A tryptophan sits on one of the strands of our target, a SpoIIAA-like protein from Pseudomonadota. It belongs to a site rich in leucine, valine and aromatic side chains, with charged residues scattered among them. Against this site we have a minibinder of 75 residues in three helices. Nothing here is measured: the structures are predictions, and every verdict on binding is inferred from them.

Here is the target: MSVRFTIDHAARFVHAVAEGVCTLKDLEDYLDQIVVQGAMPYRKLWDCSQAKYQYTDADVMEVGARVSVYANMDPRGPIAIVATSPSTIEASLRFANLGGAKRPVKVFSTEAEARRWLFSQPEN

And here is the starting binder: HVSEELEEELEREVNEKFEVLDAVIENPDSTDRDFLRALAPFNKAVAKAQRISGYKMPKEMLDKVFWALPFFLLG

Modelled complex:
């Protein structure tokens, strides 16, 4: 609900917008659709500029019980993140700095810059 | 009523599994499989502690784990 997205299969591109209170369930539902539609290798524009992440112990555990489904998701396409508040910038930079996945991730303050960088990246 | 000894044992197990998970989160060479392998025992320990003793994750622990999950959830 708080994550709206479109998947353009012809362009191999995902545009996702998180608005309002964004929970782990919302992110999980989004990822399930990315997996079902075969969009893991697509370029992804993630706009969290209007989002607030909210989570509890129970939320983290519920997602954790289901993360094994993600084990088959290599390769992953590049992600450009649009973030404008200090909290979303900090969250996005932590995401960008996480080791273990070898794909381009970059944070931008505008959608235009994010799109320009994203489409300059090689496809997977 | 849960004994203090049992409560401490449950928390110790959570902390032990968290240290493994935290090391994987902080290691730039960790794979998705490394993360999933560390996450499952951590979640199991937390679920057990919550069910038996009403355990609550410290905020710093909860935040650390939460910020690692969007890496997998953004696709």
């Amino acid at each position: 609900m708080s994550v709206r997205f479109t998947i353009d299969h012809a362009a191999r591109f995902v545009h996702a917008v998180a608005e309002g209170v964004c929970t782990l369930k919302d992110l999980e539902d989004y990822l399930d659709q990315i997996v079902v539609q075969g969009a893991m290798p697509y370029r992804k524009l993630w706009d969290c500029s209007q989002a607030k992440y909210q989570y509890t112990d129970a939320d983290v555990m519920e997602v954790g019980a289901r993360v094994s489904v993600y084990a088959n998701m290599d390769p992953r396409g590049p992600i450009a993140i649009v973030a404008t508040s200090p909290s979303t910038i900090e969250a996005s930079l932590r995401f960008a700095n996480l080791g273990g996945a070898k794909r381009p991730v970059k944070v931008f303050s505008t959608e235009a810059e994010a799109r320009r960088w994203l489409f300059s990246q090689p496809e997977n | 009523h849960v004994s203090e000894e049992l409560e401490e044992e449950l928390e110790r197990e959570v902390n032990e599994k968290f240290e493994v998970l935290d090391a994987v989160i902080e290691n730039p060479d960790s794979t998705d499989r490394d993360f999933l392998r560390a996450l499952a025992p951590f979640n199991k320990a937390v679920a057990k502690a919550q069910r038996i003793s009403g355990y609550k994750m410290p905020k710093e622990m909860l935040d650390k784990v939460f910020w690692a999950l969007p890496f997998f959830l953004l696709g």

At the outset, the binder's second helix lies along the target's Met61, Gly64 and Val67. Its third helix and tail run from the target's Tyr55 across to Phe95 and that tryptophan, Trp46. Each mutation is made in the binder and judged against the parent sequence, meaning the best design so far.

## Trial 1: Asp63

We begin in the third helix, with aspartate 63 to leucine. The aspartate forms a hydrogen bond with the target's Tyr55.

The modelled interface deteriorates. The variant has no reliably predicted position on the target, so we cannot read off new contacts. Leucine cannot make that hydrogen bond, and it is also bulkier and greasier; any of these differences could matter.

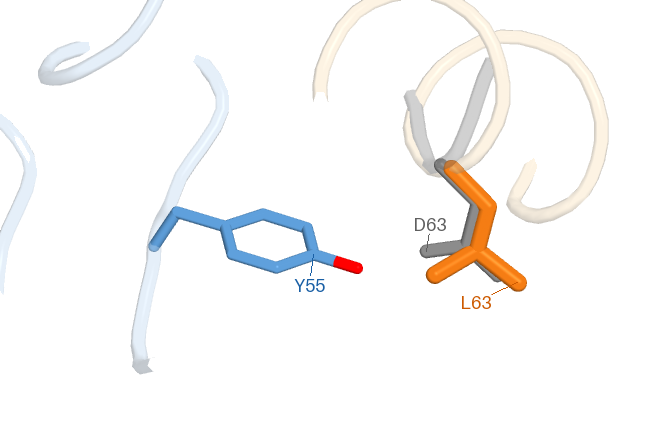
Aspartate 63 to leucine beside Tyr55, with the variant laid onto the earlier pose, the old side chain in gray, the new one in orange and the target in blue. In every panel, a dashed line is a polar contact in that particular model; the text goes by what most predictions agree on, which may be fewer bonds.

## Trial 2: Leu6

Next is leucine 6 to glutamate, in the first helix. This leucine has no consistent contact with the target.

Predicted binding is essentially unchanged. The glutamate finds no steady partner either, so the added charge probably lies too far from the interface to matter.

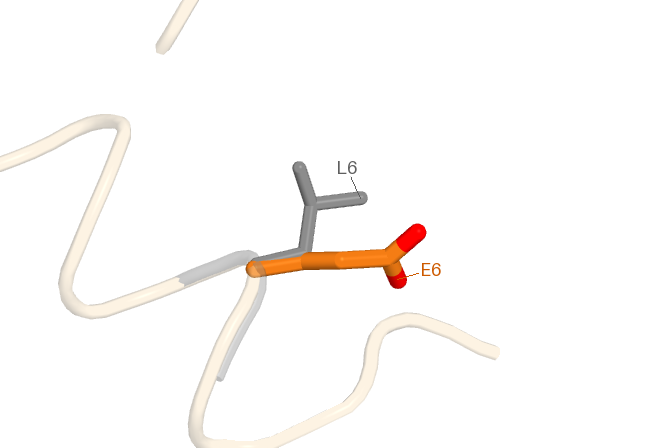
Leucine 6 to glutamate, with the old binder laid onto the new pose and no target residue near enough to draw.

## Trial 3: Asp32

In the second helix we try aspartate 32 to asparagine. The aspartate forms a salt bridge with the target's Arg76, but also sits near the like charge of its Asp74.

The modelled interface holds level. Asparagine rests against the target's Ala71 and hydrogen-bonds to its backbone. Removing the charge gives up an attraction and a repulsion together, and the two may roughly cancel.

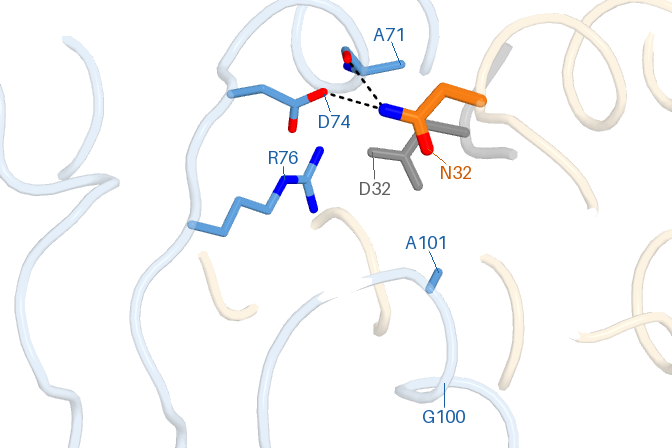
Aspartate 32 to asparagine, with the target's Ala71, Asp74 and Arg76.

## Trial 4: Phe71

Now consider phenylalanine 71 to serine, in the third helix. The ring lies against the target's Arg76, Phe95 and Leu98, while the residue's backbone hydrogen-bonds to Arg103.

There is no clear predicted gain or loss. Serine only grazes Arg76, Phe95 and Arg103, so the contacts do not explain why the mutation is tolerated. Perhaps the ring contributes little in this pose.

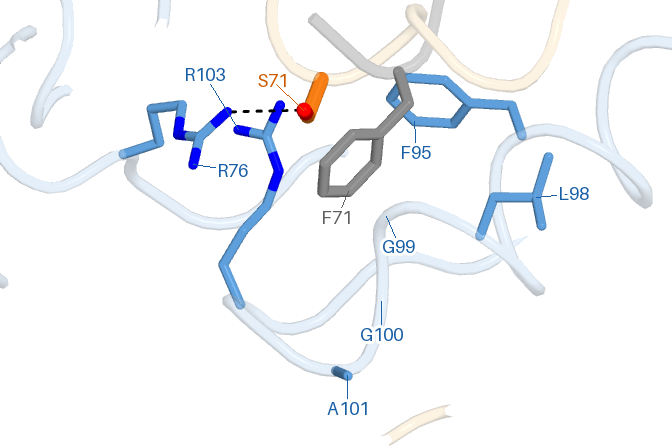
Phenylalanine 71 to serine, near the target's Arg76, Phe95, Leu98 and Arg103.

## Trial 5: Ile25

This mutation is isoleucine 25 to alanine, in the first helix, where the isoleucine just brushes the target's Leu98.

The variant is a comparable predicted binder. Alanine brushes the same leucine, while contacts shift elsewhere. The binder's Arg33 gains a salt bridge with the target's Asp74, for example, and the binder's Leu74 loses its packing on the target's Phe95. These exchanges may offset one another.

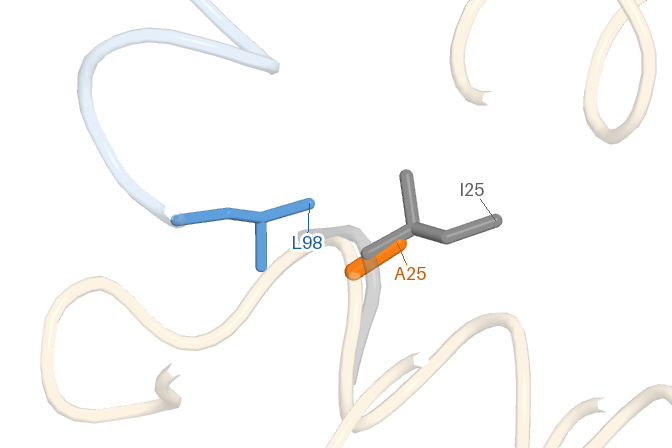
Isoleucine 25 to alanine near the target's Leu98, with the old binder laid onto the new pose.

## Trial 6: Leu62

Back in the third helix, we take leucine 62 to alanine. The leucine nestles against the target's Tyr55, Thr56 and Val60.

This is predicted to impair binding, and the way the variant docks becomes uncertain. A lone methyl group is probably too short to cover the surface that leucine reaches.

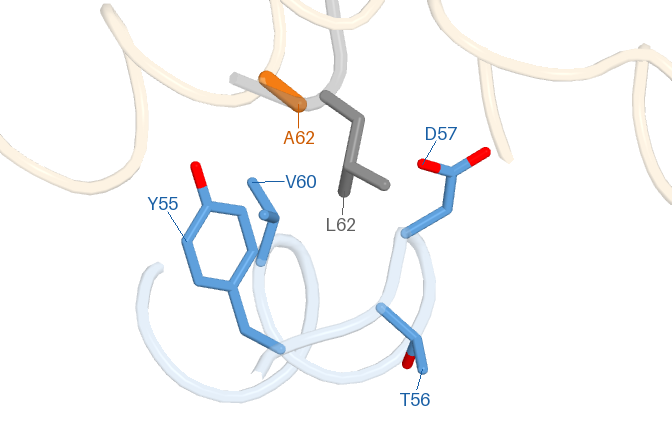
Leucine 62 to alanine, with the target's Tyr55, Thr56, Asp57 and Val60.

## Trial 7: Ala47

Here we have alanine 47 to histidine, in the second helix. The alanine makes only glancing contact with the target's Met61.

The prediction comes out about even with the parent sequence. However, the variant's placement is uncertain, so we cannot say whether the histidine ring finds a partner or is simply tolerated.

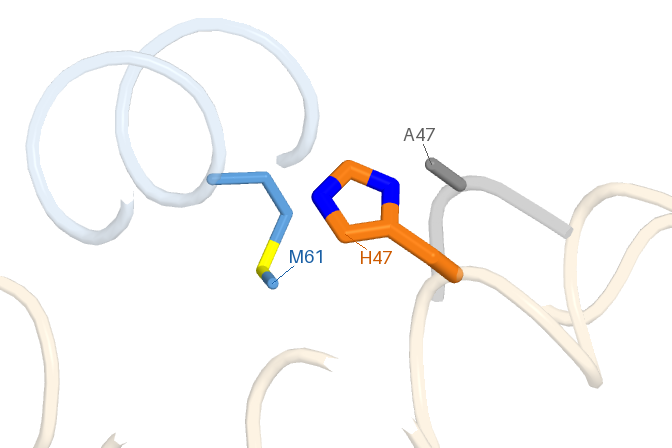
Alanine 47 to histidine, beside the target's Met61.

## Trial 8: Trp67

We turn to tryptophan 67 to isoleucine, in the third helix. The broad indole ring touches the target's Tyr53, Ala91 and Arg94.

Predicted binding stays much the same. Isoleucine keeps only the packing against Arg94, which suggests that the ring's extra reach is dispensable in this pose.

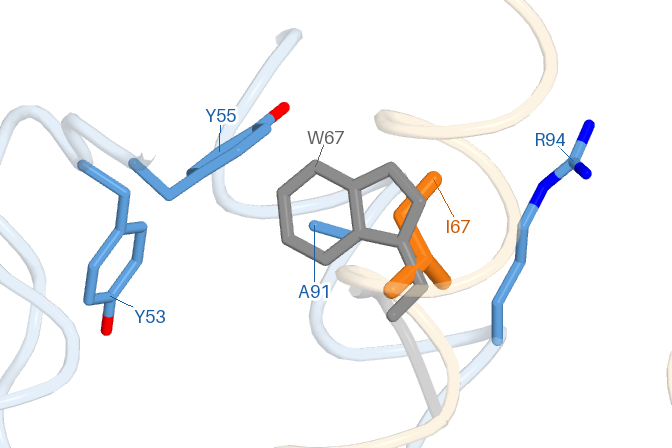
Tryptophan 67 to isoleucine, among the target's Tyr53, Tyr55, Ala91 and Arg94.

## Trial 9: Ala68

One position along comes alanine 68 to glycine. The alanine lightly touches the target's Leu98.

The modelled interface improves, and Gly68 is carried forward in the parent sequence. Glycine itself still only skims Leu98, and the new contacts appear elsewhere. The binder's Phe35 packs against the target's Val67, its Phe66 reaches the target's Leu27, and its Glu60 forms a salt bridge with the target's Arg94.

Glycine usually destabilizes a helix, but it also removes bulk and frees the backbone. One plausible reading is that this lets the binder settle more closely onto the site.

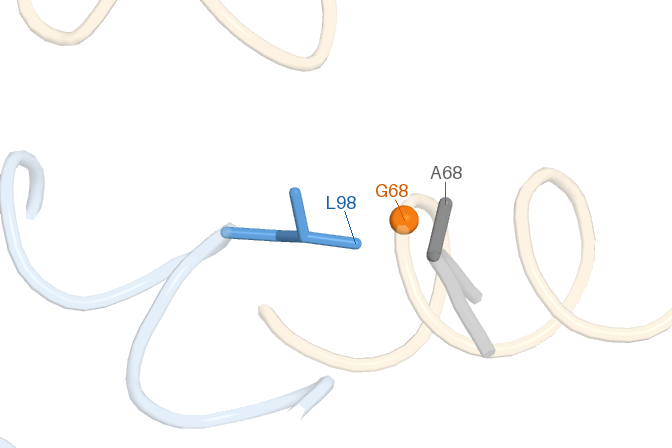
Alanine 68 to glycine, near the target's Leu98.

## Trial 10: Leu36

In the second helix we try leucine 36 to tyrosine. The leucine rests on the target's Val67 and Ser68.

The result is a predicted loss. Tyrosine touches the same residues, but the binder's Phe35 comes away from Val67, and its Phe71 loses a backbone hydrogen bond to the target's Arg76. The larger, stiffer side chain may push the binder out of position without gaining a new partner.

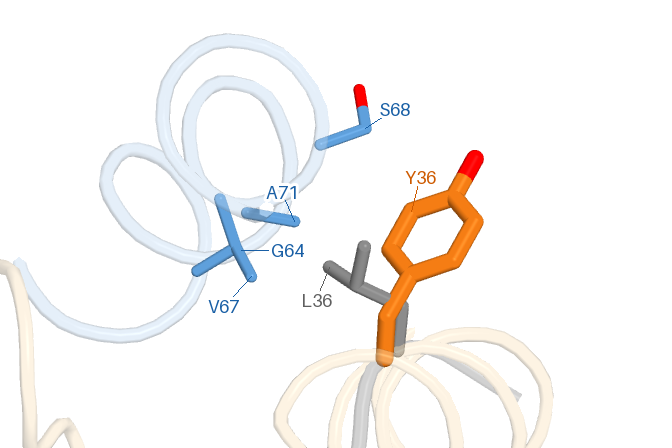
Leucine 36 to tyrosine, with the target's Gly64, Val67, Ser68 and Ala71.

## Trial 11: Asp63

We revisit aspartate 63 to leucine, now with Gly68 in place. The aspartate still hydrogen-bonds to the target's Tyr55.

This variant is a far poorer predicted binder than the parent sequence, and again no dependable pose emerges. With the same direction of effect in both backgrounds, it seems that a bulky hydrophobic side chain suits this position badly.

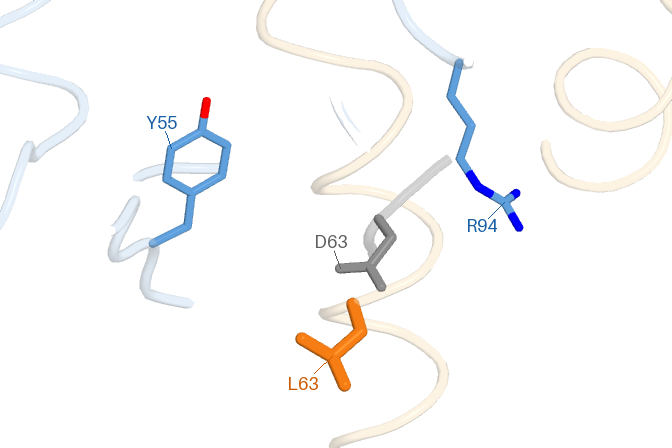
Aspartate 63 to leucine, with the target's Tyr55 and Arg94.

## Trial 12: Pro70

Next comes proline 70 to phenylalanine, in the third helix. The proline sits against the target's Phe95.

We see a large predicted gain, and Phe70 joins Gly68 in the parent sequence. The new ring packs against a different patch of the target, formed by Leu27, Cys48 and Tyr53. Other contacts rearrange too. The binder's Ile25 moves from the target's Leu98 to Phe95, its Glu26 replaces Glu60 as the partner of the target's Arg94, and its Asp32 meets the target's Gly99. The binder's Phe35 leaves the target's Val67.

The likely explanation is that an aromatic ring fills hydrophobic space that proline cannot reach. Replacing proline also restores a backbone hydrogen-bond donor and may let the helix take a better shape. This trial cannot separate the two effects.

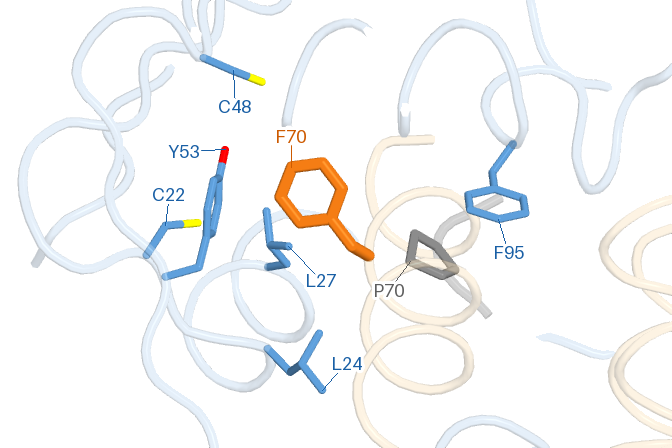
Proline 70 to phenylalanine, among the target's Leu27, Cys48, Tyr53 and Phe95.

## Trial 13: Phe35

Now we take phenylalanine 35 to tyrosine, in the second helix. The ring lies against the target's Leu98.

The modelled interface is neither better nor worse. Tyrosine keeps that contact, so the shared ring seems sufficient and the hydroxyl harmless. Elsewhere, the binder's Phe66 gains packing on the target's Val60, while its Leu39 loses touch with the target's Gly64.

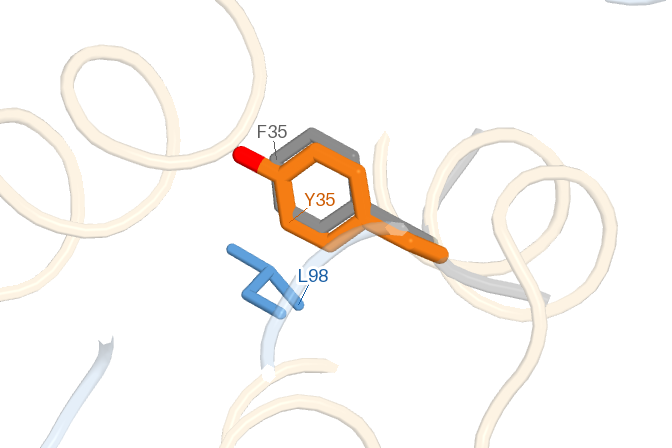
Phenylalanine 35 to tyrosine, against the target's Leu98.

## Trial 14: Arg33

Nearby is arginine 33 to lysine. The arginine hydrogen-bonds to the target's Asn72 and to the backbone of its Ala71.

Predicted binding hardly moves. Lysine keeps the positive charge but makes only faint contact with those residues. Their hydrogen bonds probably add little, as is common where water can supply alternatives.

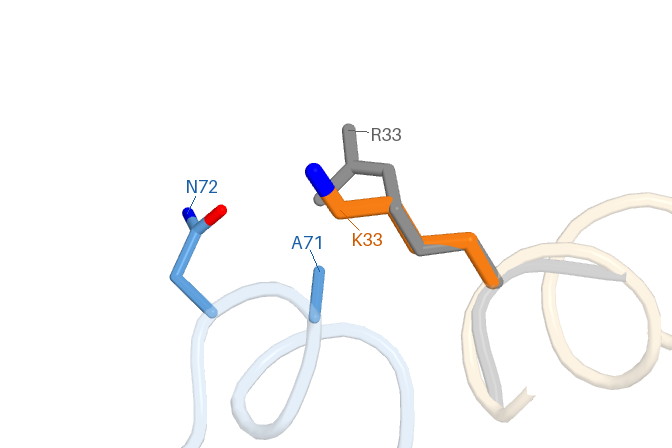
Arginine 33 to lysine, beside the target's Ala71 and Asn72.

## Trial 15: Asp63

This time the mutation is aspartate 63 to serine. In the parent sequence, the aspartate retains its hydrogen bond to the target's Tyr55.

The variant is on a par with the parent sequence as a predicted binder. Serine scarcely reaches Tyr55, so neither the hydrogen bond nor the negative charge appears essential. Taken with the leucine trials, this suggests that what matters here is a small, polar side chain.

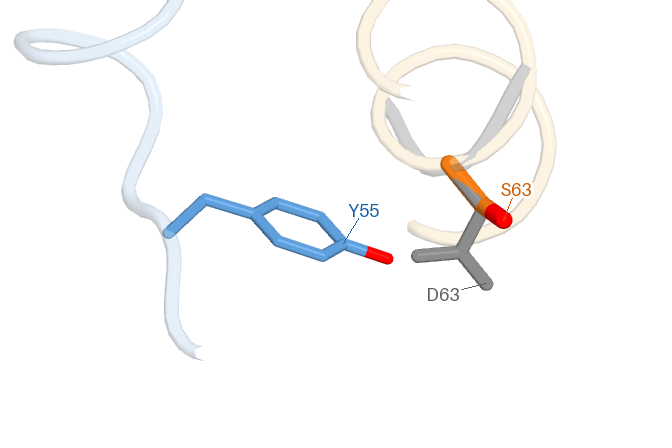
Aspartate 63 to serine, near the target's Tyr55.

## Trial 16: Phe66

Staying in the third helix, we try phenylalanine 66 to glutamate. The ring packs against the target's Leu24, Tyr53 and Tyr55.

The mutation is predicted to impair binding. Glutamate touches Tyr55 and Val60, but not Leu24 or Tyr53. The binder's Leu62 also loses contact with the target's Tyr55, and its Met57 with the target's Met61. A carboxylate is probably costly to bury in this hydrophobic patch, and it covers less surface than the ring.

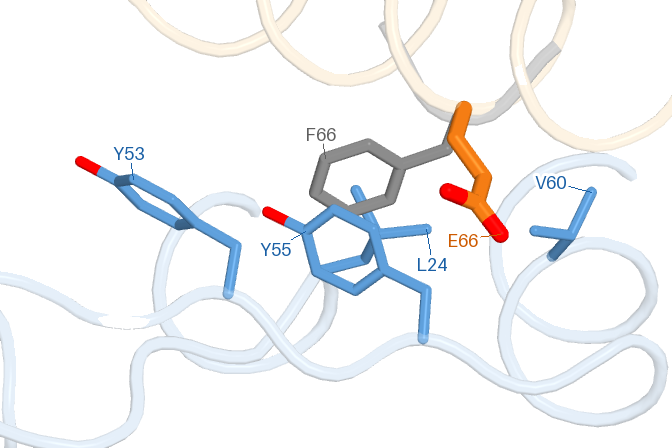
Phenylalanine 66 to glutamate, among the target's Leu24, Tyr53, Tyr55 and Val60.

## Trial 17: Leu62

Consider leucine 62 to arginine. The leucine still lies on the target's Tyr55, Thr56 and Val60.

There is no appreciable change in the modelled interface. Arginine keeps the packing on Tyr55 and Thr56, and trades Val60 for a salt bridge with the target's Asp57. Its long hydrocarbon stem may partly stand in for leucine, which alanine is too short to do.

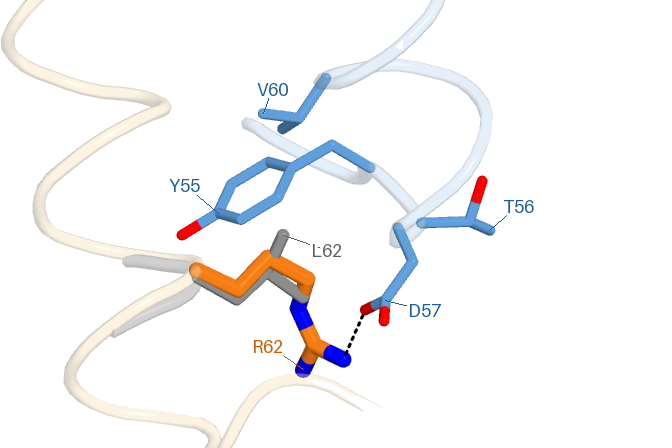
Leucine 62 to arginine, with the target's Tyr55, Thr56, Asp57 and Val60.

## What this target wants

The best design comes from trial 12 and carries two mutations, alanine 68 to glycine and proline 70 to phenylalanine. It is a far better predicted binder than the starting design, and its interface is modelled with confidence.

Its sequence is: HVSEELEEELEREVNEKFEVLDAVIENPDSTDRDFLRALAPFNKAVAKAQRISGYKMPKEMLDKVFWGLFFFLLG

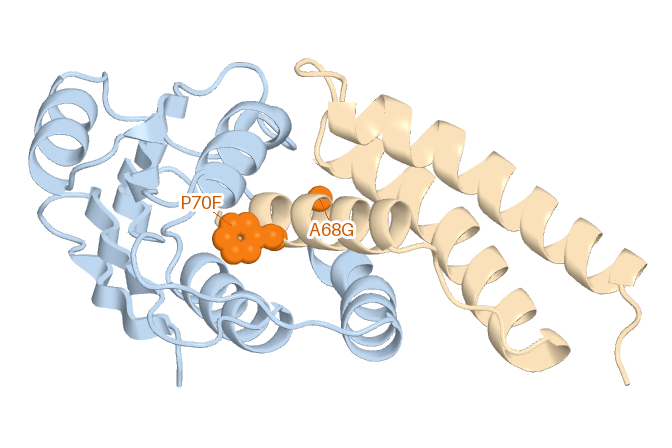
The final complex, with the target in pale blue, the binder in pale orange and the side chains that differ from the start as orange spheres.

The predictions favor a hydrophobic face on the binder's third helix. They favor an aromatic ring over proline at position 70, facing the target's Leu27, Cys48 and Tyr53, and another ring at 66, against Leu24, Tyr53 and Tyr55. Glycine is preferred to alanine at 68, although Phe70 is only tested alongside it. Position 62 appears to need a long side chain, either leucine or arginine, and position 63 a small polar one, either aspartate or serine.

The binder's Leu69, Phe72, Leu73 and Leu74 extend this face in the final model, with Leu74 reaching the target's Trp46, but no trial tests them. The binder's Trp67 and Phe71 tolerate smaller replacements in the starting design. That may no longer hold, especially as Phe71 now lies among the target's Ile81, Ala91, Ser92, Phe95 and Ala96.

On the binder's second helix, the predictions favor leucine over tyrosine at 36 and allow conservative swaps at 32, 33 and 35. What they argue against is extra bulk at 36, a truncated side chain at 62, a large greasy one at 63 and a negative charge at 66.